Engineer: The target is coatomer subunit epsilon.

Target sequence: MAAQQGDVDELFDVKNAFYIGSYQQCINEAQKVKPSSPEKEVERDTFLYRAYIAQRKYAVVLDDIKANSRPELQAVKMFAEYLSSESKRDAIVADLDKKMAKSVDAANTIFLLMSASIYYHEMNSDAALRTLHQGESLECMAMTIQILLSLDRVDLARKELKKMQEQDEDATLTQLATAWVNIAVPKICLKQ

Starting binder: MLTRKEKIKLAAVKIVANNPGPGEPEFKELFRRIFEDEDLTDEEIEEGYDYIIESPGRLLGLN

Computed backbone of the complex, before any changes:
């Protein structure tokens, strides 16, 4: 009973606002919550700055995340730099490729997500999908599904959705991903 | 706490997650029936429909 994410997660409203695309509400909720630990503070901040990126407010992200910030936040800053500066993109991708050739910390889910986002913007869906495959989080699976749907691979998206449902059928991300796949499936052709 | 706008988005997600490929009339009828206690306006139901059909590609900053 006590282990349910939704019952105890002080970031529940922050995360759900972000996942459904209500980015200003995500920012508002992130600013109200008082995290109980340094880990929760970092997690709150990743959603805050990812929401600013979604609003194209890159300067906020670049100014607030410092060189001594936690690795999760450095990943968010990397994506903000990529999006905000066309001239830096090649250098950022080259550095990212170098990091990916080494052993990647799969526990840093934010790094996997930001790296895959960069590869996706580079039109390199194969690299994005390989990056996400290293992670076992619902967010990695959800982004995998989005990329597969963008490639019109509903068959593969459905397989990934099944894995996601087996891990946590009731999670907001799982419900959202189920809806995305169901939108892609014609009503009369439900077996695809 | 999530606002009414977020509730509408989450409601739309729930309907489509439980009903593969609903046409627009079926979606709106389900929306009204399942959430009848919320007194949703026609405009709010339309907003929920528009949200969910355009939602792919927005997760995690891919848009």
């Amino acid at each position: 009973m006590a282990a349910q994410q939704g019952d105890v997660d002080e970031l529940f409203d922050v995360k759900n606002a972000f996942y459904i695309g209500s980015y200003q509400q995500c920012i508002n909720e992130a600013q109200k919550v008082k995290p109980s630990s340094p880990e929760k503070e970092v997690e709150r901040d990743t959603f805050l700055y990812r929401a600013y990126i979604a609003q194209r407010k890159y300067a906020v992200v670049l100014d607030d995340i410092k060189a001594n910030s936690r690795p999760e936040l450095q990943a968010v800053k990397m994506f903000a730099e990529y999006l905000s500066s066309e001239s830096k993109r090649d250098a950022i991708v080259a550095d990212l490729d170098k990091k990916m050739a080494k052993s990647v910390d799969a526990a840093n889910t934010i790094f996997l997500l930001m790296s895959a986002s960069i590869y996706y913007h580079e039109m390199n869906s194969d690299a994005a999908l390989r990056t996400l495959h290293q992670g076992e989080s619902l967010e990695c699976m959800a982004m995998t599904i989005q990329i597969l749907l963008s490639l019109d691979r509903v068959d593969l998206a459905r397989k990934e959705l099944k894995k996601m449902q087996e891990q946590d059928e009731d999670a907001t991300l799982t419900q959202l991903a189920t809806a995305w796949v169901n939108i892609a499936v014609p009503k009369i052709c439900l077996k695809q | 706490m999530l606002t009414r706008k977020e509730k509408i988005k989450l409601a739309a997600v729930k309907i489509v997650a439980n009903n593969p490929g609903p046409g627009e009339p079926e979606f709106k009828e389900l929306f009204r029936r399942i959430f009848e206690d919320e007194d949703l306006t026609d405009e709010e139901i339309e907003e929920g429909y528009d949200y969910i059909i355009e939602s792919p590609g927005r997760l995690l900053g891919l848009n």

Analyst: All structures and effects on binding here are a model's predictions, not measurements.

Engineer: The first mutant swaps T to N at position 3 and S to Q at 55. Binder T3 grazes target Q25, and S55 hydrogen-bonds to target W180. Does it attach better?

Analyst: No, it is predicted to attach less well. N3 still grazes Q25, but Q55 loses the hydrogen bond, even as binder R58 gains bonds to target Y19 and Y23. Glutamine may be too long for serine's job.

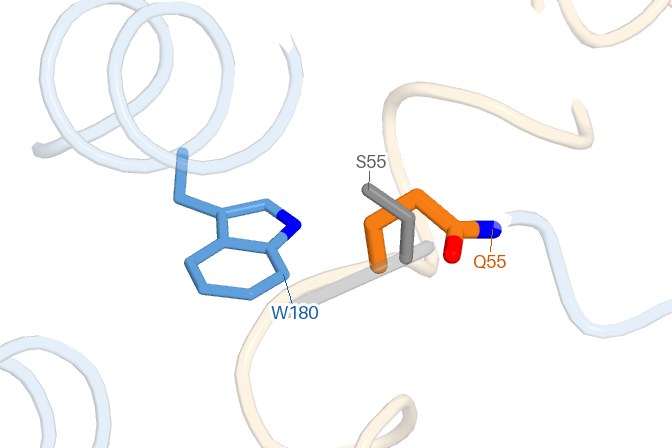
S to Q at 55 beside target W180, with the old side chain gray, the new one orange and target residues blue. In every panel, a dashed line is a polar contact in that particular model; the description keeps to bonds found in a majority of the models.

Engineer: Take E to A at 6, P to A at 20 and L to N at 59. E6 hydrogen-bonds to target S22, binder P20 rests against target N182, and L59 against Q146 and W180. How does it compare with the baseline, our starting design?

Analyst: Modelled binding is weaker. Both alanines keep only glancing contact, and N59 turns toward target Y19 and I20. Three sites change together, so none takes the blame alone.

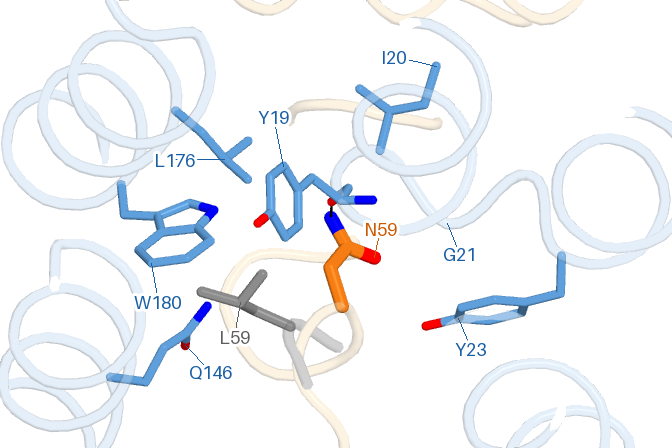
L to N at 59, with target Y19, I20, Q146 and W180.

Engineer: How do K to F at 9 and Y to W at 51 look? Both original residues lie against target I20, with K9 hydrogen-bonding to S22 and Y51 to the I20 backbone.

Analyst: Very poor: predicted binding drops sharply, and no reliable pose emerges. Removing the lysine amine and tyrosine hydroxyl plausibly costs both bonds.

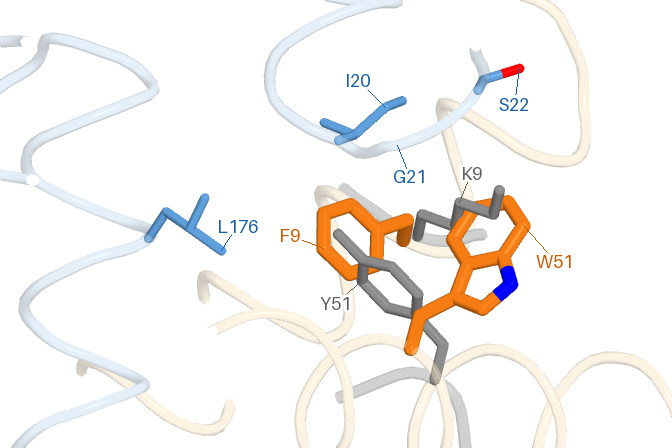
K to F at 9 and Y to W at 51, near target I20 and S22.

Engineer: Next, E to Q at 6 and P to F at 56. E6 touches target I20, S22 and Q25, and P56 sits against W180. True or false: this binds less tightly?

Analyst: True, by prediction. F56 still meets W180, but Q6 lets go of S22, and binder L2 leaves target D13. A neutral amide may be a poorer partner for serine's hydroxyl than a carboxylate.

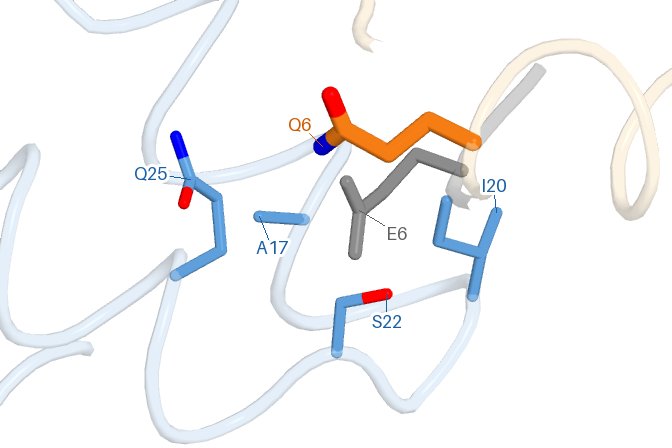
E to Q at 6, with target I20, S22 and Q25.

Engineer: How would M to I at 1 and L to I at 60 change engagement? M1's backbone bonds to target D13, and L60 nestles against Y19 and M143.

Analyst: They weaken predicted engagement. The D13 bond survives, but I60 trades both partners for target F18. Leucine and isoleucine are similarly hydrophobic, so shape may matter here.

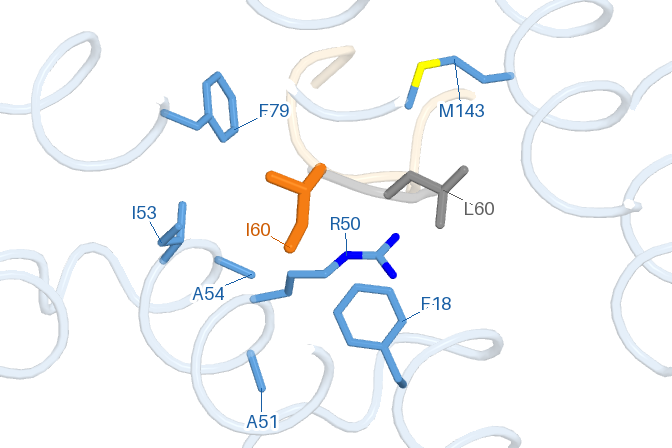
L to I at 60, with target F18 and M143.

Engineer: Consider E to Q at 6, K to I at 9 and A to V at 17. E6 and K9 bond to target S22, while binder A17 touches Q175, T178 and N182. Any better than the baseline?

Analyst: No, attachment is expected to worsen. V17 adds target A179, but Q6 and I9 keep only I20. The extra packing apparently cannot replace the two hydrogen bonds to S22.

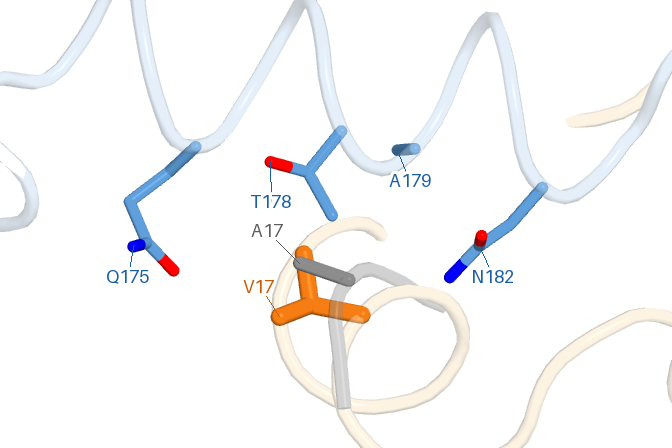
A to V at 17, among target Q175, T178, A179 and N182.

Engineer: Describe L to W at 59 with L to Q at 60. L59 contacts target Q146 and W180, and L60 contacts Y19 and M143.

Analyst: Computed binding is weaker than the baseline's. W59 spreads across a broad patch including target F18, Y19 and M143, while Q60 moves to F18 and Y23. The tryptophan may take over the space L60 held, and broader contact need not mean better fit.

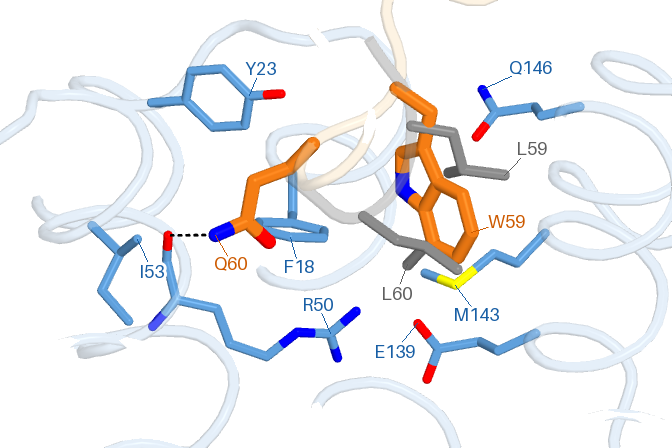
L to W at 59 and L to Q at 60, with target F18, Y23, M143 and Q146.

Engineer: What about K to R at 9, F to A at 35 and R to E at 58? K9 meets target I20 and S22, F35 has no lasting target contact, and R58 brushes Y23 and Q146.

Analyst: Predicted binding deteriorates greatly, with no trustworthy pose. F35, in the binder's second helix, may support its core, but the charge reversal at 58 or the bulkier arginine could also be responsible.

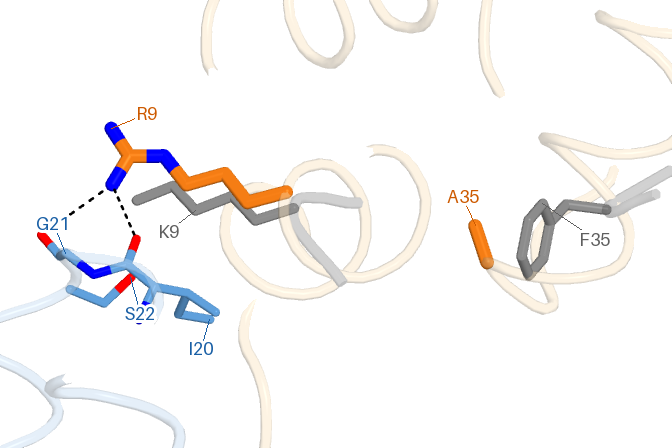
K to R at 9 and F to A at 35, with target I20 and S22.

Engineer: Now M to G at 1 and E to M at 6, where M1 bonds to target D13 and E6 to S22. True or false: binding is looser?

Analyst: True, in the model. G1 keeps the backbone bond, which needs no side chain. M6 lies along target N16, A17, I20 and Q25 but loses S22, again suggesting that this polar contact matters.

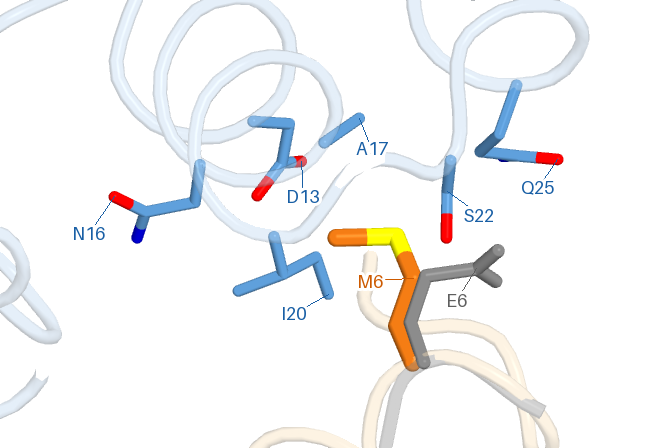
E to M at 6, with target N16, A17, I20, S22 and Q25.

Engineer: What do K to D at 9, L to V at 59 and L to F at 62 do? K9 holds target I20 and S22, L59 meets Q146 and W180, and L62 meets S117, Y120, M143 and Q146.

Analyst: They greatly weaken predicted engagement. D9 loses steady contact, V59 keeps only W180, and F62 exchanges S117 for I147. The binder's first two residues also release target D13. A short acid probably cannot reproduce lysine's reach.

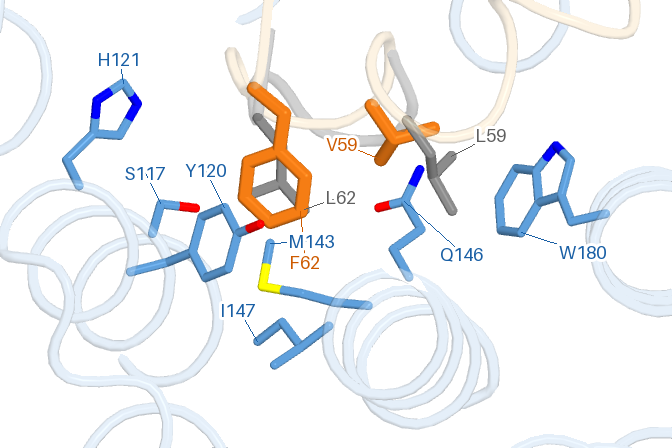
L to F at 62 and L to V at 59, with target Y120, M143, I147 and W180.

Engineer: Does I to L at 52 with L to N at 60 attach better? I52 leans on target I183, and L60 on Y19 and M143.

Analyst: No, the prediction is weaker attachment. L52 retains I183, while N60 abandons its partners for F18. Isoleucine and glutamine drift there too, suggesting that leucine suits this hydrophobic spot particularly well.

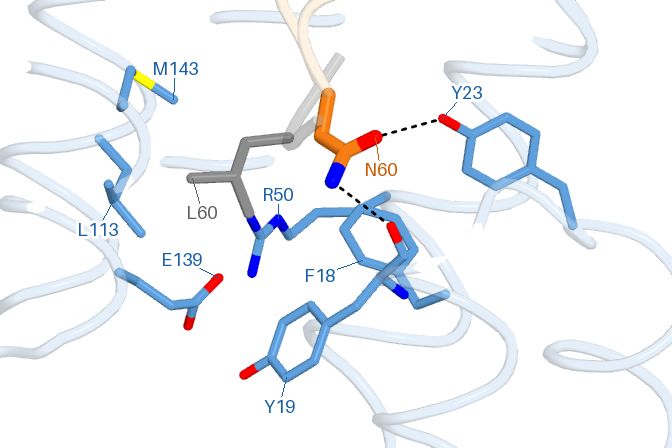
L to N at 60, with target F18, Y19 and M143.

Engineer: How does L to V at 10 with P to L at 56 compare? L10 touches target I20, and P56 touches W180.

Analyst: It is predicted to bind much more weakly. L56 adds target L149, but V10 loses I20, and binder E6 loses its bond to S22. Valine may be too short, and replacing the rigid proline may disturb the third helix.

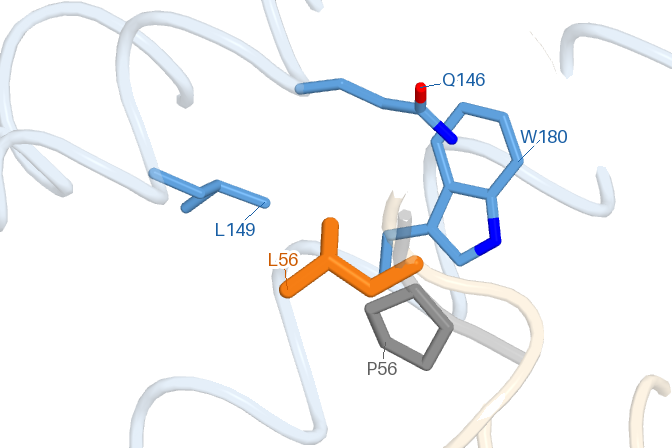
P to L at 56, with target Q146, L149 and W180.

Engineer: How do E to R at 6, K to Y at 9 and L to I at 62 look? E6 and K9 bond to target S22, and L62 lies among S117, Y120, M143 and Q146.

Analyst: Poor, as modelled binding declines. R6 bonds to target N16 instead, Y9 only skims I20 and S22, and I62 keeps just Y120. Losing the S22 bonds is again a plausible cause.

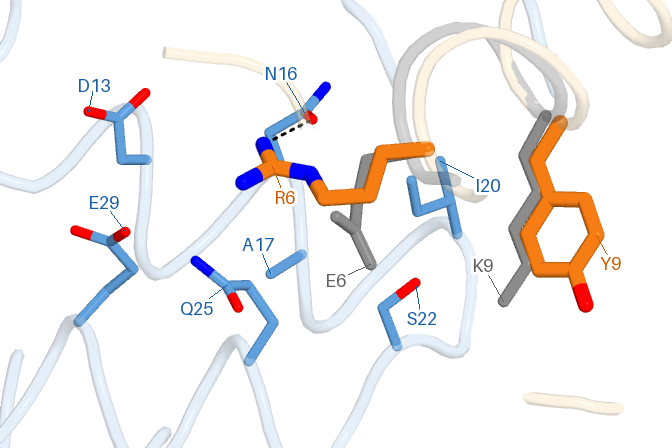
E to R at 6 and K to Y at 9, with target N16, I20 and S22.

Engineer: Take T to V at 3, L to I at 59 and L to E at 62. T3 grazes target Q25, L59 meets Q146 and W180, and L62 meets S117, Y120, M143 and Q146. True or false: this binds less tightly?

Analyst: False; it is predicted to bind more tightly, and all three swaps enter the baseline. V3 settles against Q25, and I59 takes up Y120 and M143. E62 hydrogen-bonds to target H121 and, through its backbone, Y23. The backbones of binder L60 and G61 gain bonds to Q146 and Y23. The tail seems to reseat with better polar anchoring, though no swap is isolated.

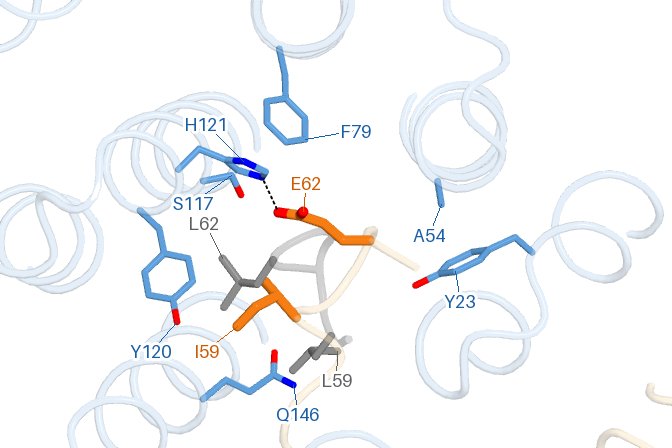
L to E at 62 and L to I at 59, with the old binder overlaid on the new pose, near target Y23, Y120, H121 and Q146.

Engineer: On that baseline, how would V to I at 13 and P to I at 22 change engagement? V13 touches target Q175 and L176, while binder P22 has no lasting contact.

Analyst: They strengthen predicted engagement, and both carry forward. I13 keeps its partners and reaches target I20, so its extra carbon may fill a gap. Binder N63 gains target Y23, though I52 loses I183. I22 stays off the target, so any contribution is presumably indirect.

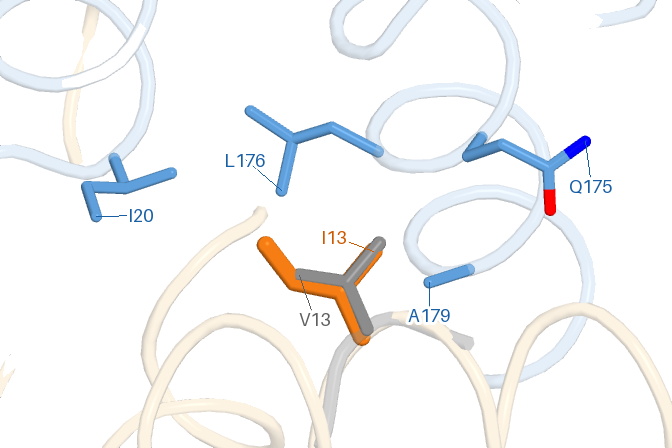
V to I at 13, with target I20, Q175 and L176.

Engineer: Consider I to F at 13, E to A at 24 and R to I at 58. I13 bridges target I20, Q175 and L176, E24 has no stable contact, and R58's backbone bonds to Q146. Does attachment improve?

Analyst: No, it is expected to be far worse. The pose shifts: F13 trades Q175 for A179, I58 moves to target Y19 and Y23, and binder S55 and P56 lose W180. The ring may be too bulky for its niche, though the other swaps could contribute.

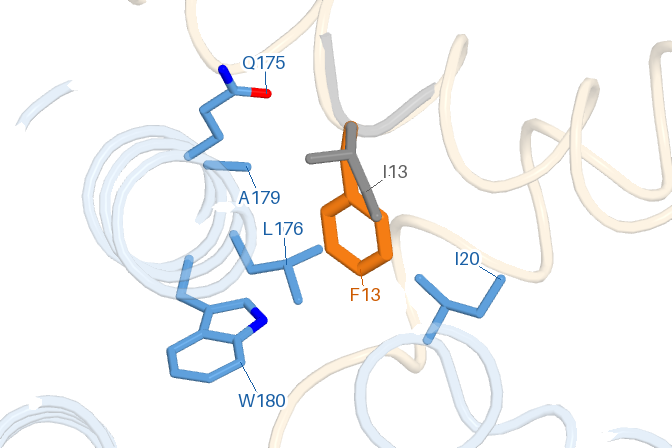
I to F at 13, with target I20, Q175, L176 and A179.

Engineer: Describe I to E at 22 with G to Q at 23. Neither binder loop residue holds steady contact with the target.

Analyst: Modelled binding is much weaker than the baseline's. E22 only brushes target K187, and Q23 makes no lasting contact. Binder I13 loses its contact with target I20, Y51 its bond there, and P20 leaves N182. Local contacts don't explain this; perhaps the loop needs glycine's flexibility.

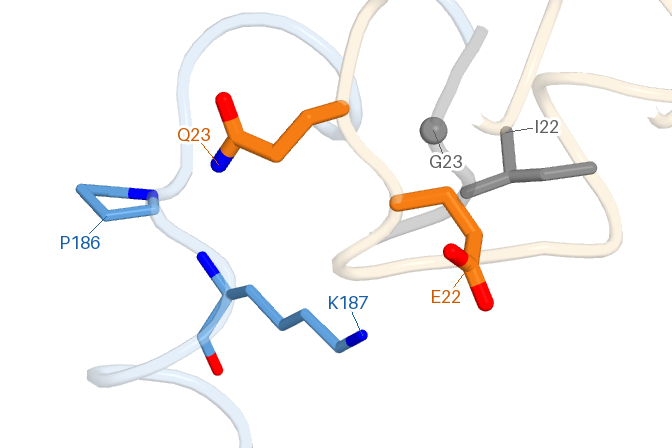
I to E at 22 and G to Q at 23, near target P186 and K187.

Engineer: Which design is best overall?

Analyst: The one with V3, I13, I22, I59 and E62. It has a confidently modelled interface and is predicted to bind far better than the start.

Final binder: MLVRKEKIKLAAIKIVANNPGIGEPEFKELFRRIFEDEDLTDEEIEEGYDYIIESPGRILGEN

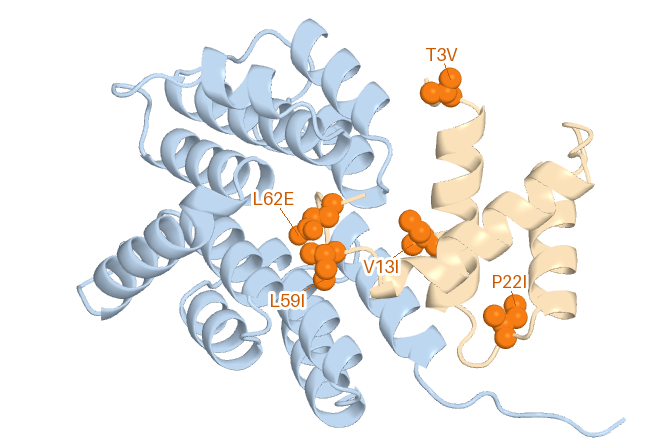
The final complex, with the target pale blue, the binder pale orange and side chains differing from the start as orange spheres.

Engineer: What does this target want from a binder?

Analyst: The predictions favor covering target I20 with binder L10, I13 and Y51, while E6 and K9 hydrogen-bond to S22. Compact hydrophobic residues at 13, 16 and 17 suit the target helix from Q175 to I183, and S55 and P56 suit W180. In the tail, they favor isoleucine at 59 against Y120, leucine at 60 against Y19, L173 and W180, glutamate at 62 for H121, and backbone bonds to Q146 and Y23.

They disfavor giving up the S22 bonds, shortening L10, enlarging S55, putting an aromatic at 13, or replacing P56 or L60. Even F35 and the loop at 22 and 23, which lack steady target contact, deserve caution. Every mutant combines swaps, so these preferences remain inferences.